Engineer: The target is killer cell lectin-like receptor subfamily G member 1: CPDRWMKYGNHCYYFSVEEKDWNSSLEFCLARDSHLLVITDNQEMSLLQVFLSEAFSWIGLRNNSGWRWEDGSPLNFSRISSNSFVQTCGAINKNGLQASSCEVPLHWVCKK

The starting design is an 82-residue minibinder: MRRAVRRFKRRARRALRRGDLGRLHRALRRLLREARAVLEAAGGDDDDEEVKEARSVFEQMKAYLIAFDKESLKEIEEYINN

Predicted complex (target, then binder):
């Protein structure tokens, strides 16, 4: 894995120190031949949560007529906390998934 | 920054009276962007009074926009009435 990236299994993960809005976070990941984190199952989510804090991080999850990962797959292994339909970007912290407002700067996670 | 906050409070009061959470959300995002613009123009100089105010406003709008839940709505109502 590149410097500052964490290796887990066959993948590399970048846990940002800085904060960006959702679109800028996506652009950061794309510029580094990666994508915002797409989580495949509960096991991966539980392991990644070990490296997370109370602070939320953007992931590659959006509500576009249903919560879907940026690879097109639906969110089906976990629930996402959502307080309003206007909050359409997904974030994660050590406690789970949360819908949030896409323009808010948060940390982010890239996966490659 | 004070004029942006006054405009925000006017818009937010109107949105809350109508129960229009979409308008309220949009008003919060607008003030967040305005505060961010002041902070970016300053380049990290935190001694300016307008920069200090913009930092406070930015962090407050960010906090409301993260969850945008019932507790946030109560705090927003308190903010706009002070």
């Amino acid at each position: 894995c590149p410097d500052r990236w964490m290796k887990y299994g066959n993948h590399c993960y970048y846990f940002s120190v800085e904060e960006k809005d959702w679109n800028s976070s996506l652009e950061f990941c794309l510029a580094r031949d990666s994508h915002l984190l797409v989580i495949t199952d509960n096991q991966e989510m539980s392991l990644l949560q070990v490296f997370l804090s109370e602070a939320f991080s953007w992931i590659g999850l959006r509500n576009n007529s249903g919560w879907r990962w940026e690879d097109g797959s639906p969110l089906n292994f976990s629930r996402i906390s959502s307080n309003s339909f206007v909050q359409t970007c997904g974030a994660i912290n050590k406690n789970g998934l949360q819908a949030s407002s896409c323009e808010v700067p948060l940390h982010w996670v890239c996966k490659k | 920054m004070r004029r942006a906050v006054r405009r925000f409070k006017r818009r937010a009061r109107r949105a809350l009276r109508r129960g229009d959470l979409g308008r309220l959300h949009r008003a919060l995002r607008r003030l967040l962007r305005e505060a961010r613009a002041v902070l970016e123009a300053a380049g990290g100089d935190d001694d300016d009074e307008e920069v200090k105010e913009a930092r406070s406003v930015f962090e407050q709008m960010k906090a409301y926009l993260i969850a945008f839940d019932k507790e946030s709505l109560k705090e927003i109502e308190e903010y706009i009435n002070n």

How does it sit?

Analyst: All structures and outcomes here are computed predictions, and real binding may differ. On the binder's second helix, H25 touches target V86 and S101, R29 and R33 form salt bridges with E103, and R36 pairs with D21. On its third helix, F58, K62, L65 and I66 lie along the target's V104 to L106 stretch, with K62 also reaching E19 and I66 reaching F56. The backbone of binder residues 65 to 67 hydrogen-bonds to target N83, Q87, S100 and S101, while F68 and D69 meet the target loop that includes N83 and S84.

Engineer: The first round is L32A and D69Q, or L32->A + D69->Q. Binder L32 grazes target E103, and D69 rests against N83. What happens?

Analyst: Predicted affinity is far lower, with no reliable placement of the binder. Alanine removes bulk and glutamine removes a charge, but their effects cannot be separated here.

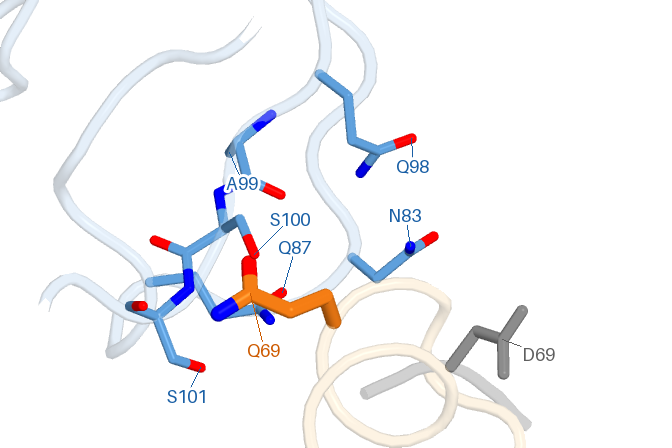
D69->Q is overlaid on the earlier pose near target N83, Q87 and Q98 to S101, with the old side chain gray, the new one orange and the target blue. In every panel, a dashed line is a polar contact in that particular model; the discussion ignores those that don't recur across predictions.

Engineer: What about I66->V? The isoleucine contacts target F56 and L106, and its backbone bonds to Q87 and S100.

Analyst: It is predicted to weaken binding greatly, leaving the pose uncertain. Valine is only one carbon shorter, which suggests that this hydrophobic patch needs isoleucine's full reach.

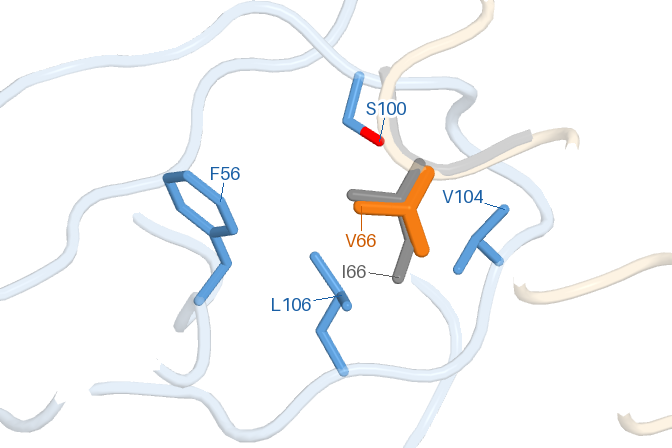
I66->V is shown with target F56, S100, V104 and L106.

Engineer: And D69->W, at the loop position beside target N83?

Analyst: That is predicted to be very harmful, and no dependable complex emerges. A large indole may not fit where a small acid sits, or the loop may rely on aspartate to hold its shape.

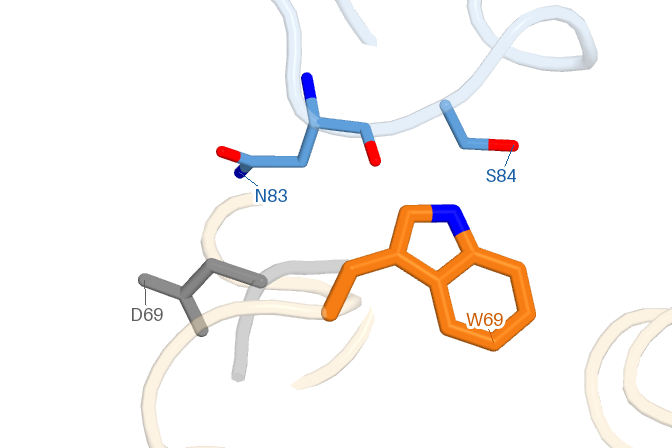
D69->W is shown beside target N83 and S84.

Engineer: Next is A67->H. The alanine bonds to target N83 and Q87 through its backbone.

Analyst: Predicted affinity is higher, and this becomes the baseline. H67 keeps both backbone bonds and adds contact with target F56. Its ring probably covers aromatic surface that a methyl group cannot reach.

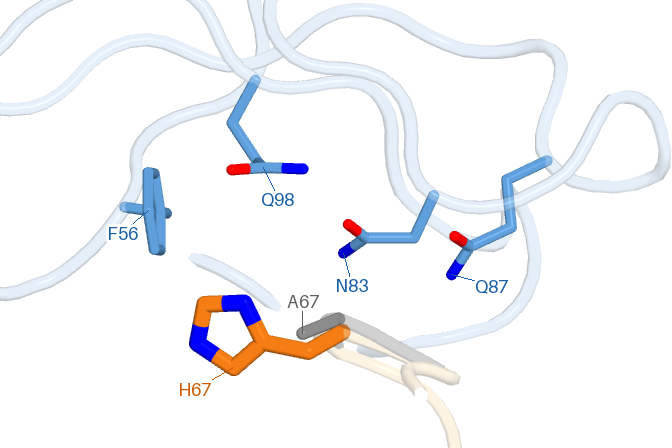
A67->H is shown with target F56, N83, Q87 and Q98.

Engineer: How does R29->K + D69->Y fare? R29 lies against target E103 in a salt bridge, and D69 still touches N83.

Analyst: The pair is predicted to diminish binding sharply, with no trustworthy pose. Lysine keeps the charge but loses arginine's broad hydrogen-bonding group. Still, every variant so far that replaces D69 fares badly, so the lysine may not be responsible.

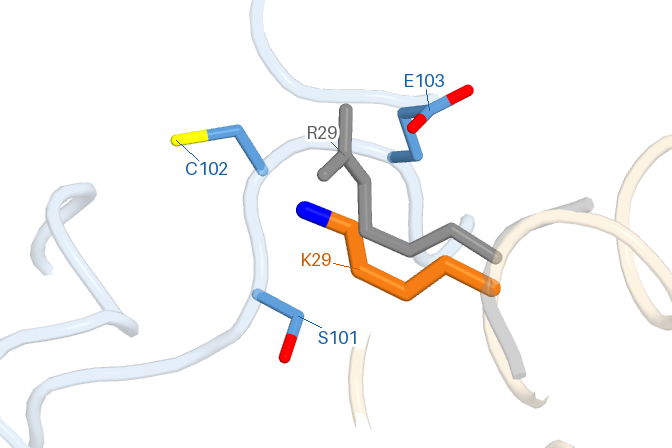
R29->K is laid onto the earlier pose by target S101, C102 and E103.

Engineer: F68 sits against target S84, V86 and Q87. What does F68->P do?

Analyst: Predicted affinity drops a long way, and the binder has no clear position. Proline gives up the aromatic ring and restricts the backbone, possibly distorting the neighbouring hydrogen bonds as well.

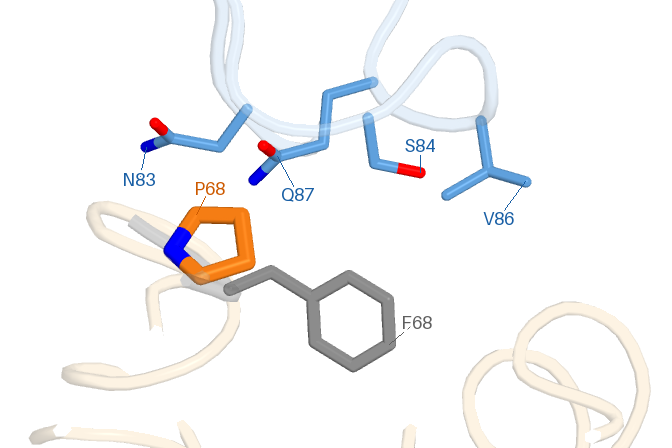
F68->P is overlaid on the earlier pose near target N83, S84, V86 and Q87.

Engineer: Take K62->F + H67->Y. K62 pairs with target E19, lies on V104 and P105, and bonds to the P105 backbone. H67 touches F56 and has its backbone bonds to N83 and Q87.

Analyst: Together they are predicted to be strongly harmful, and the docking is unresolved. Phenylalanine cannot supply lysine's polar interactions, and tyrosine may crowd the space histidine occupies. Either could be the cause.

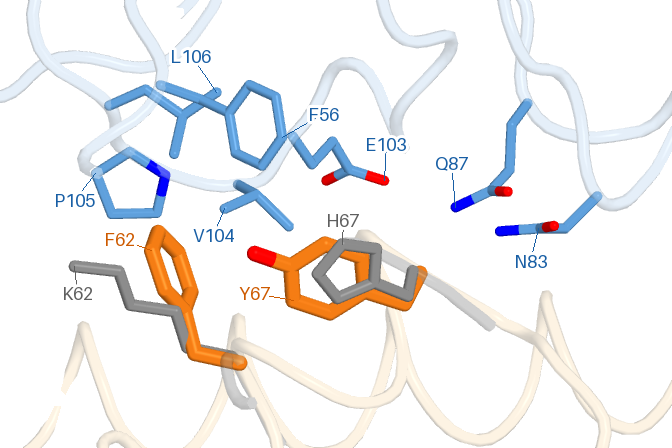
K62->F + H67->Y is placed on the earlier pose with target F56, N83, Q87 and E103 to L106.

Engineer: In this baseline, binder L32 leans on target E103. What about L32->E?

Analyst: It is predicted to weaken binding severely, with no settled arrangement. Putting an acid beside E103 probably causes repulsion, and it also sacrifices leucine's nonpolar packing.

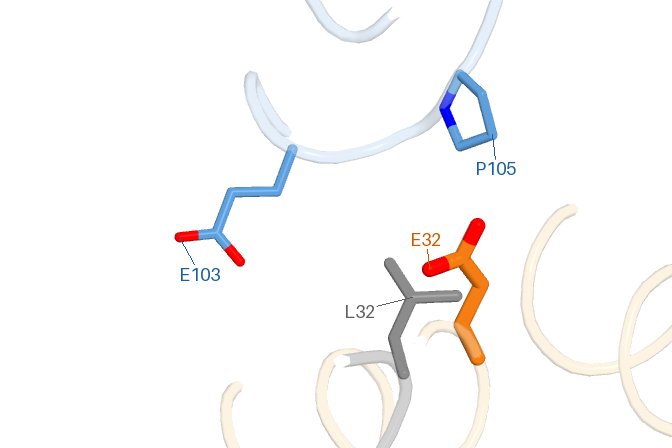
L32->E is shown near target E103 and P105.

Engineer: Then I66->Y + F68->N? I66 now contacts target F56, V104 and L106, while F68 covers S84, V86 and Q87.

Analyst: Predicted affinity is much lower, and the complex cannot be placed with confidence. Tyrosine may overfill the isoleucine's site, and asparagine offers far less surface than phenylalanine. The round isolates neither.

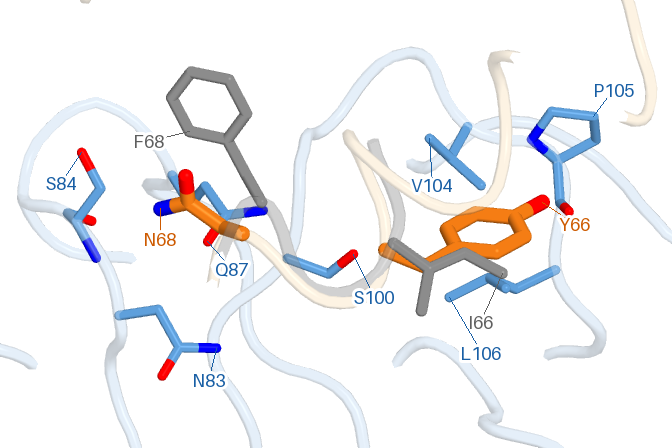
I66->Y + F68->N is overlaid on the earlier pose among target N83, S84, Q87, S100 and V104 to L106.

Engineer: What about K62->E, at the lysine that meets target E19, V104 and P105?

Analyst: This is predicted to diminish binding heavily, again without a credible pose. Glutamate would face an acid and cannot donate a hydrogen bond to the P105 backbone. Both replacements of K62 remove its amine, so that group likely matters.

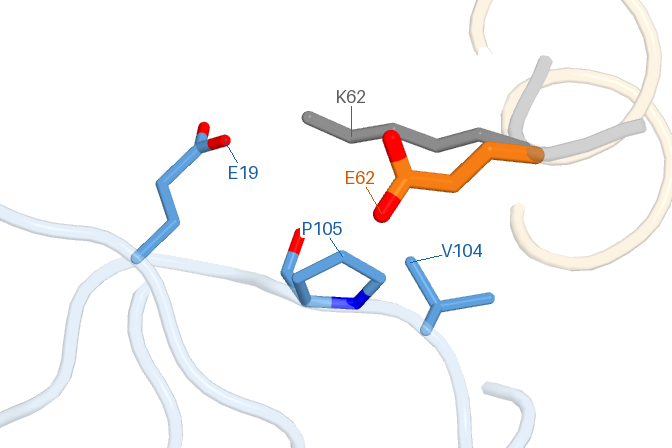
K62->E is laid onto the earlier pose by target E19, V104 and P105.

Engineer: And F68->Y, adding a hydroxyl to the ring on target S84, V86 and Q87?

Analyst: It is predicted to be harmless but no real gain, so the baseline keeps F68. Y68 retains those contacts and hydrogen-bonds to target S101. Binder F58 gains contact with E103, and L65 gains backbone bonds to S100 and S101. However, H25 loses V86 and S101, and R29 loses its salt bridge. The ring seems to preserve the fit while gains and losses cancel.

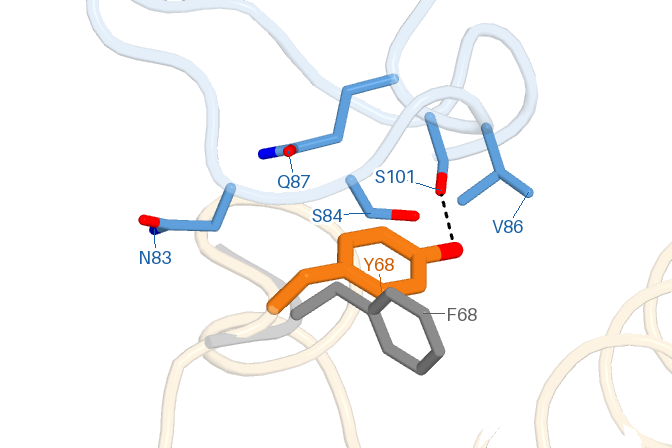
F68->Y is shown with target N83, S84, V86, Q87 and S101.

Engineer: How about I66->S, in the patch formed by target F56, V104 and L106?

Analyst: Predicted affinity is far lower, and no convincing pose remains. A small polar side chain would leave that patch uncovered. Alongside the valine and tyrosine variants, this suggests a need for both hydrophobicity and a particular shape.

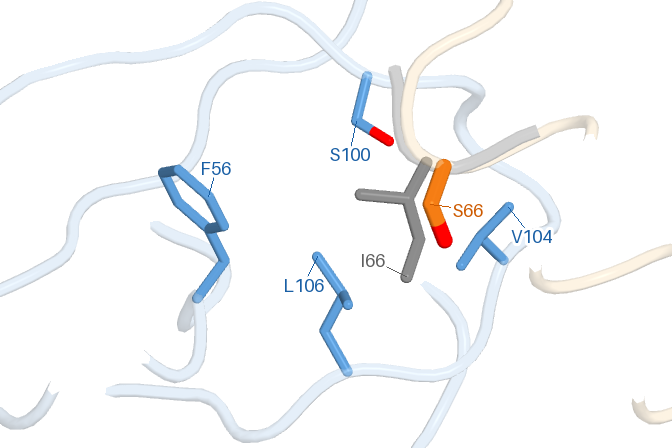
I66->S is shown with target F56, S100, V104 and L106.

Engineer: Binder G22, on the second helix, only brushes target V86. What does G22->R do?

Analyst: The substitution is predicted to boost binding, and it joins H67 in the baseline. R22 lies against target F85 and V86. Its long side chain likely covers exposed hydrophobic surface, and arginine also suits a helix better than glycine does.

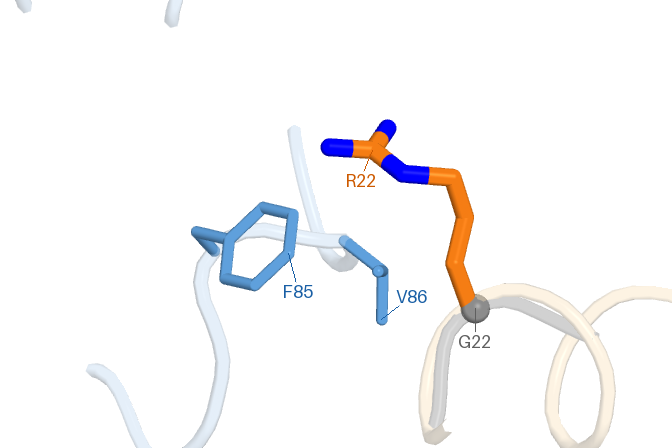
G22->R is shown beside target F85 and V86.

Engineer: Consider L65->R + F68->S. L65 rests on target S101 and V104, with backbone bonds to Q87 and S101. F68 still lies on S84, V86 and Q87.

Analyst: The combination is predicted to be very harmful, leaving the binder's placement in doubt. Arginine may bury a charge, and serine removes the ring. This fits the other ringless variants at 68, though the arginine could also contribute.

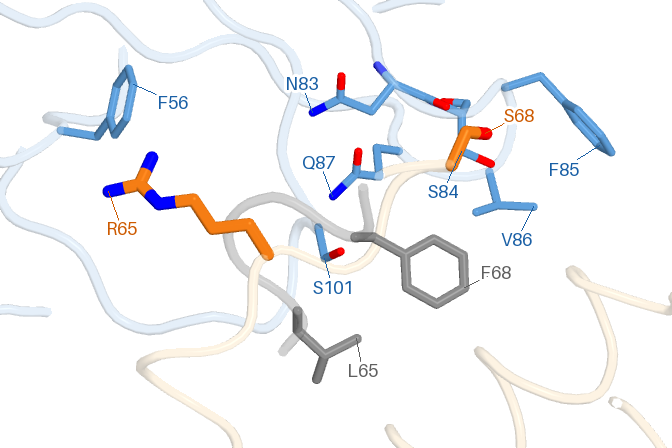
L65->R + F68->S is overlaid on the earlier pose with target F56, N83 to Q87 and S101.

Engineer: What about H25->Y + R29->Q? H25 touches target V86 and bonds to S101, and R29 has its salt bridge to E103.

Analyst: They are predicted to weaken binding, so neither is kept. Y25 retains histidine's contacts and also packs against S101, while Q29 makes only a hydrogen bond to E103. Binder K62 regains a bond to the P105 backbone, but R22 loses F85 and F68 loses Q87. The missing salt bridge is a plausible cause, as is a shift forced by the larger ring.

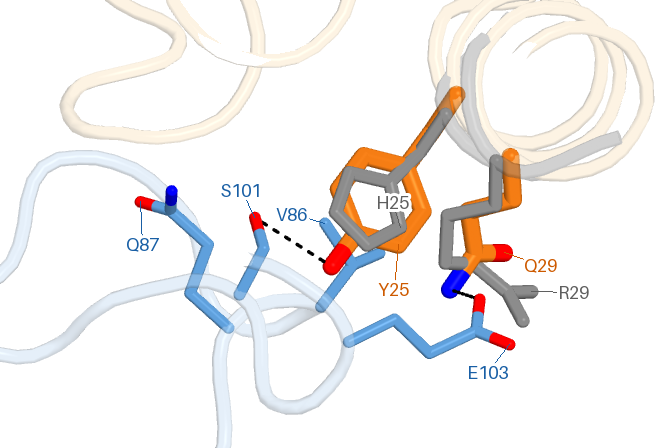
H25->Y + R29->Q is shown with target V86, Q87, S101 and E103.

Engineer: And L21->I + K70->E? Neither L21 on the second helix nor K70 on the fourth consistently touches the target.

Analyst: The pair is predicted to be helpful and enters the baseline. I21 now contacts target F85, perhaps extending the coverage from R22. E70 has no lasting target contact, so the contacts do not explain any part it plays, and neither substitution can take sole credit.

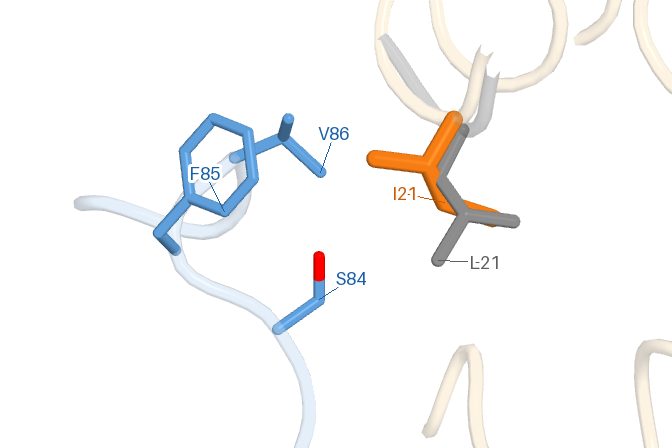
L21->I is shown near target S84, F85 and V86.

Engineer: Which design is best overall?

Analyst: The one carrying L21->I + G22->R + A67->H + K70->E, with a confidently modelled interface and much higher predicted affinity than the start: MRRAVRRFKRRARRALRRGDIRRLHRALRRLLREARAVLEAAGGDDDDEEVKEARSVFEQMKAYLIHFDEESLKEIEEYINN

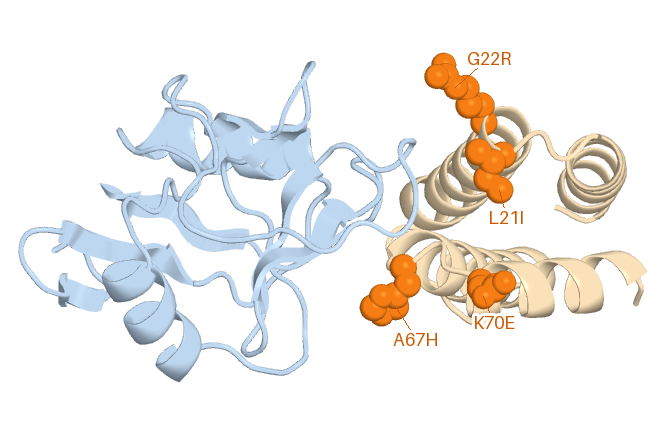
The whole final complex is shown with the target pale blue, the binder pale orange and the side chains that differ from the start as orange spheres.

Engineer: So what does this target want from a binder?

Analyst: The predictions favor keeping the end of the third helix and its loop closely fitted. That means isoleucine at 66 against target F56, V104 and L106, phenylalanine or tyrosine at 68 over V86, and aspartate at 69 beside N83. Leucine at 65 and the backbone bonds from 65 to 67 also persist in the best design.

They favor positive charge facing the target's acids, most clearly K62 at E19. The arginines at 29, 33 and 36 pair with E103 and D21, although none is tested alone. The predicted gains come from reaching nearby hydrophobic surface: histidine at 67 on target F56, arginine at 22 on F85 and V86, and possibly isoleucine at 21 on F85. The changes to avoid are acids at 32 or 62, shrinking I66, removing the ring at 68 and putting a bulky aromatic at 69.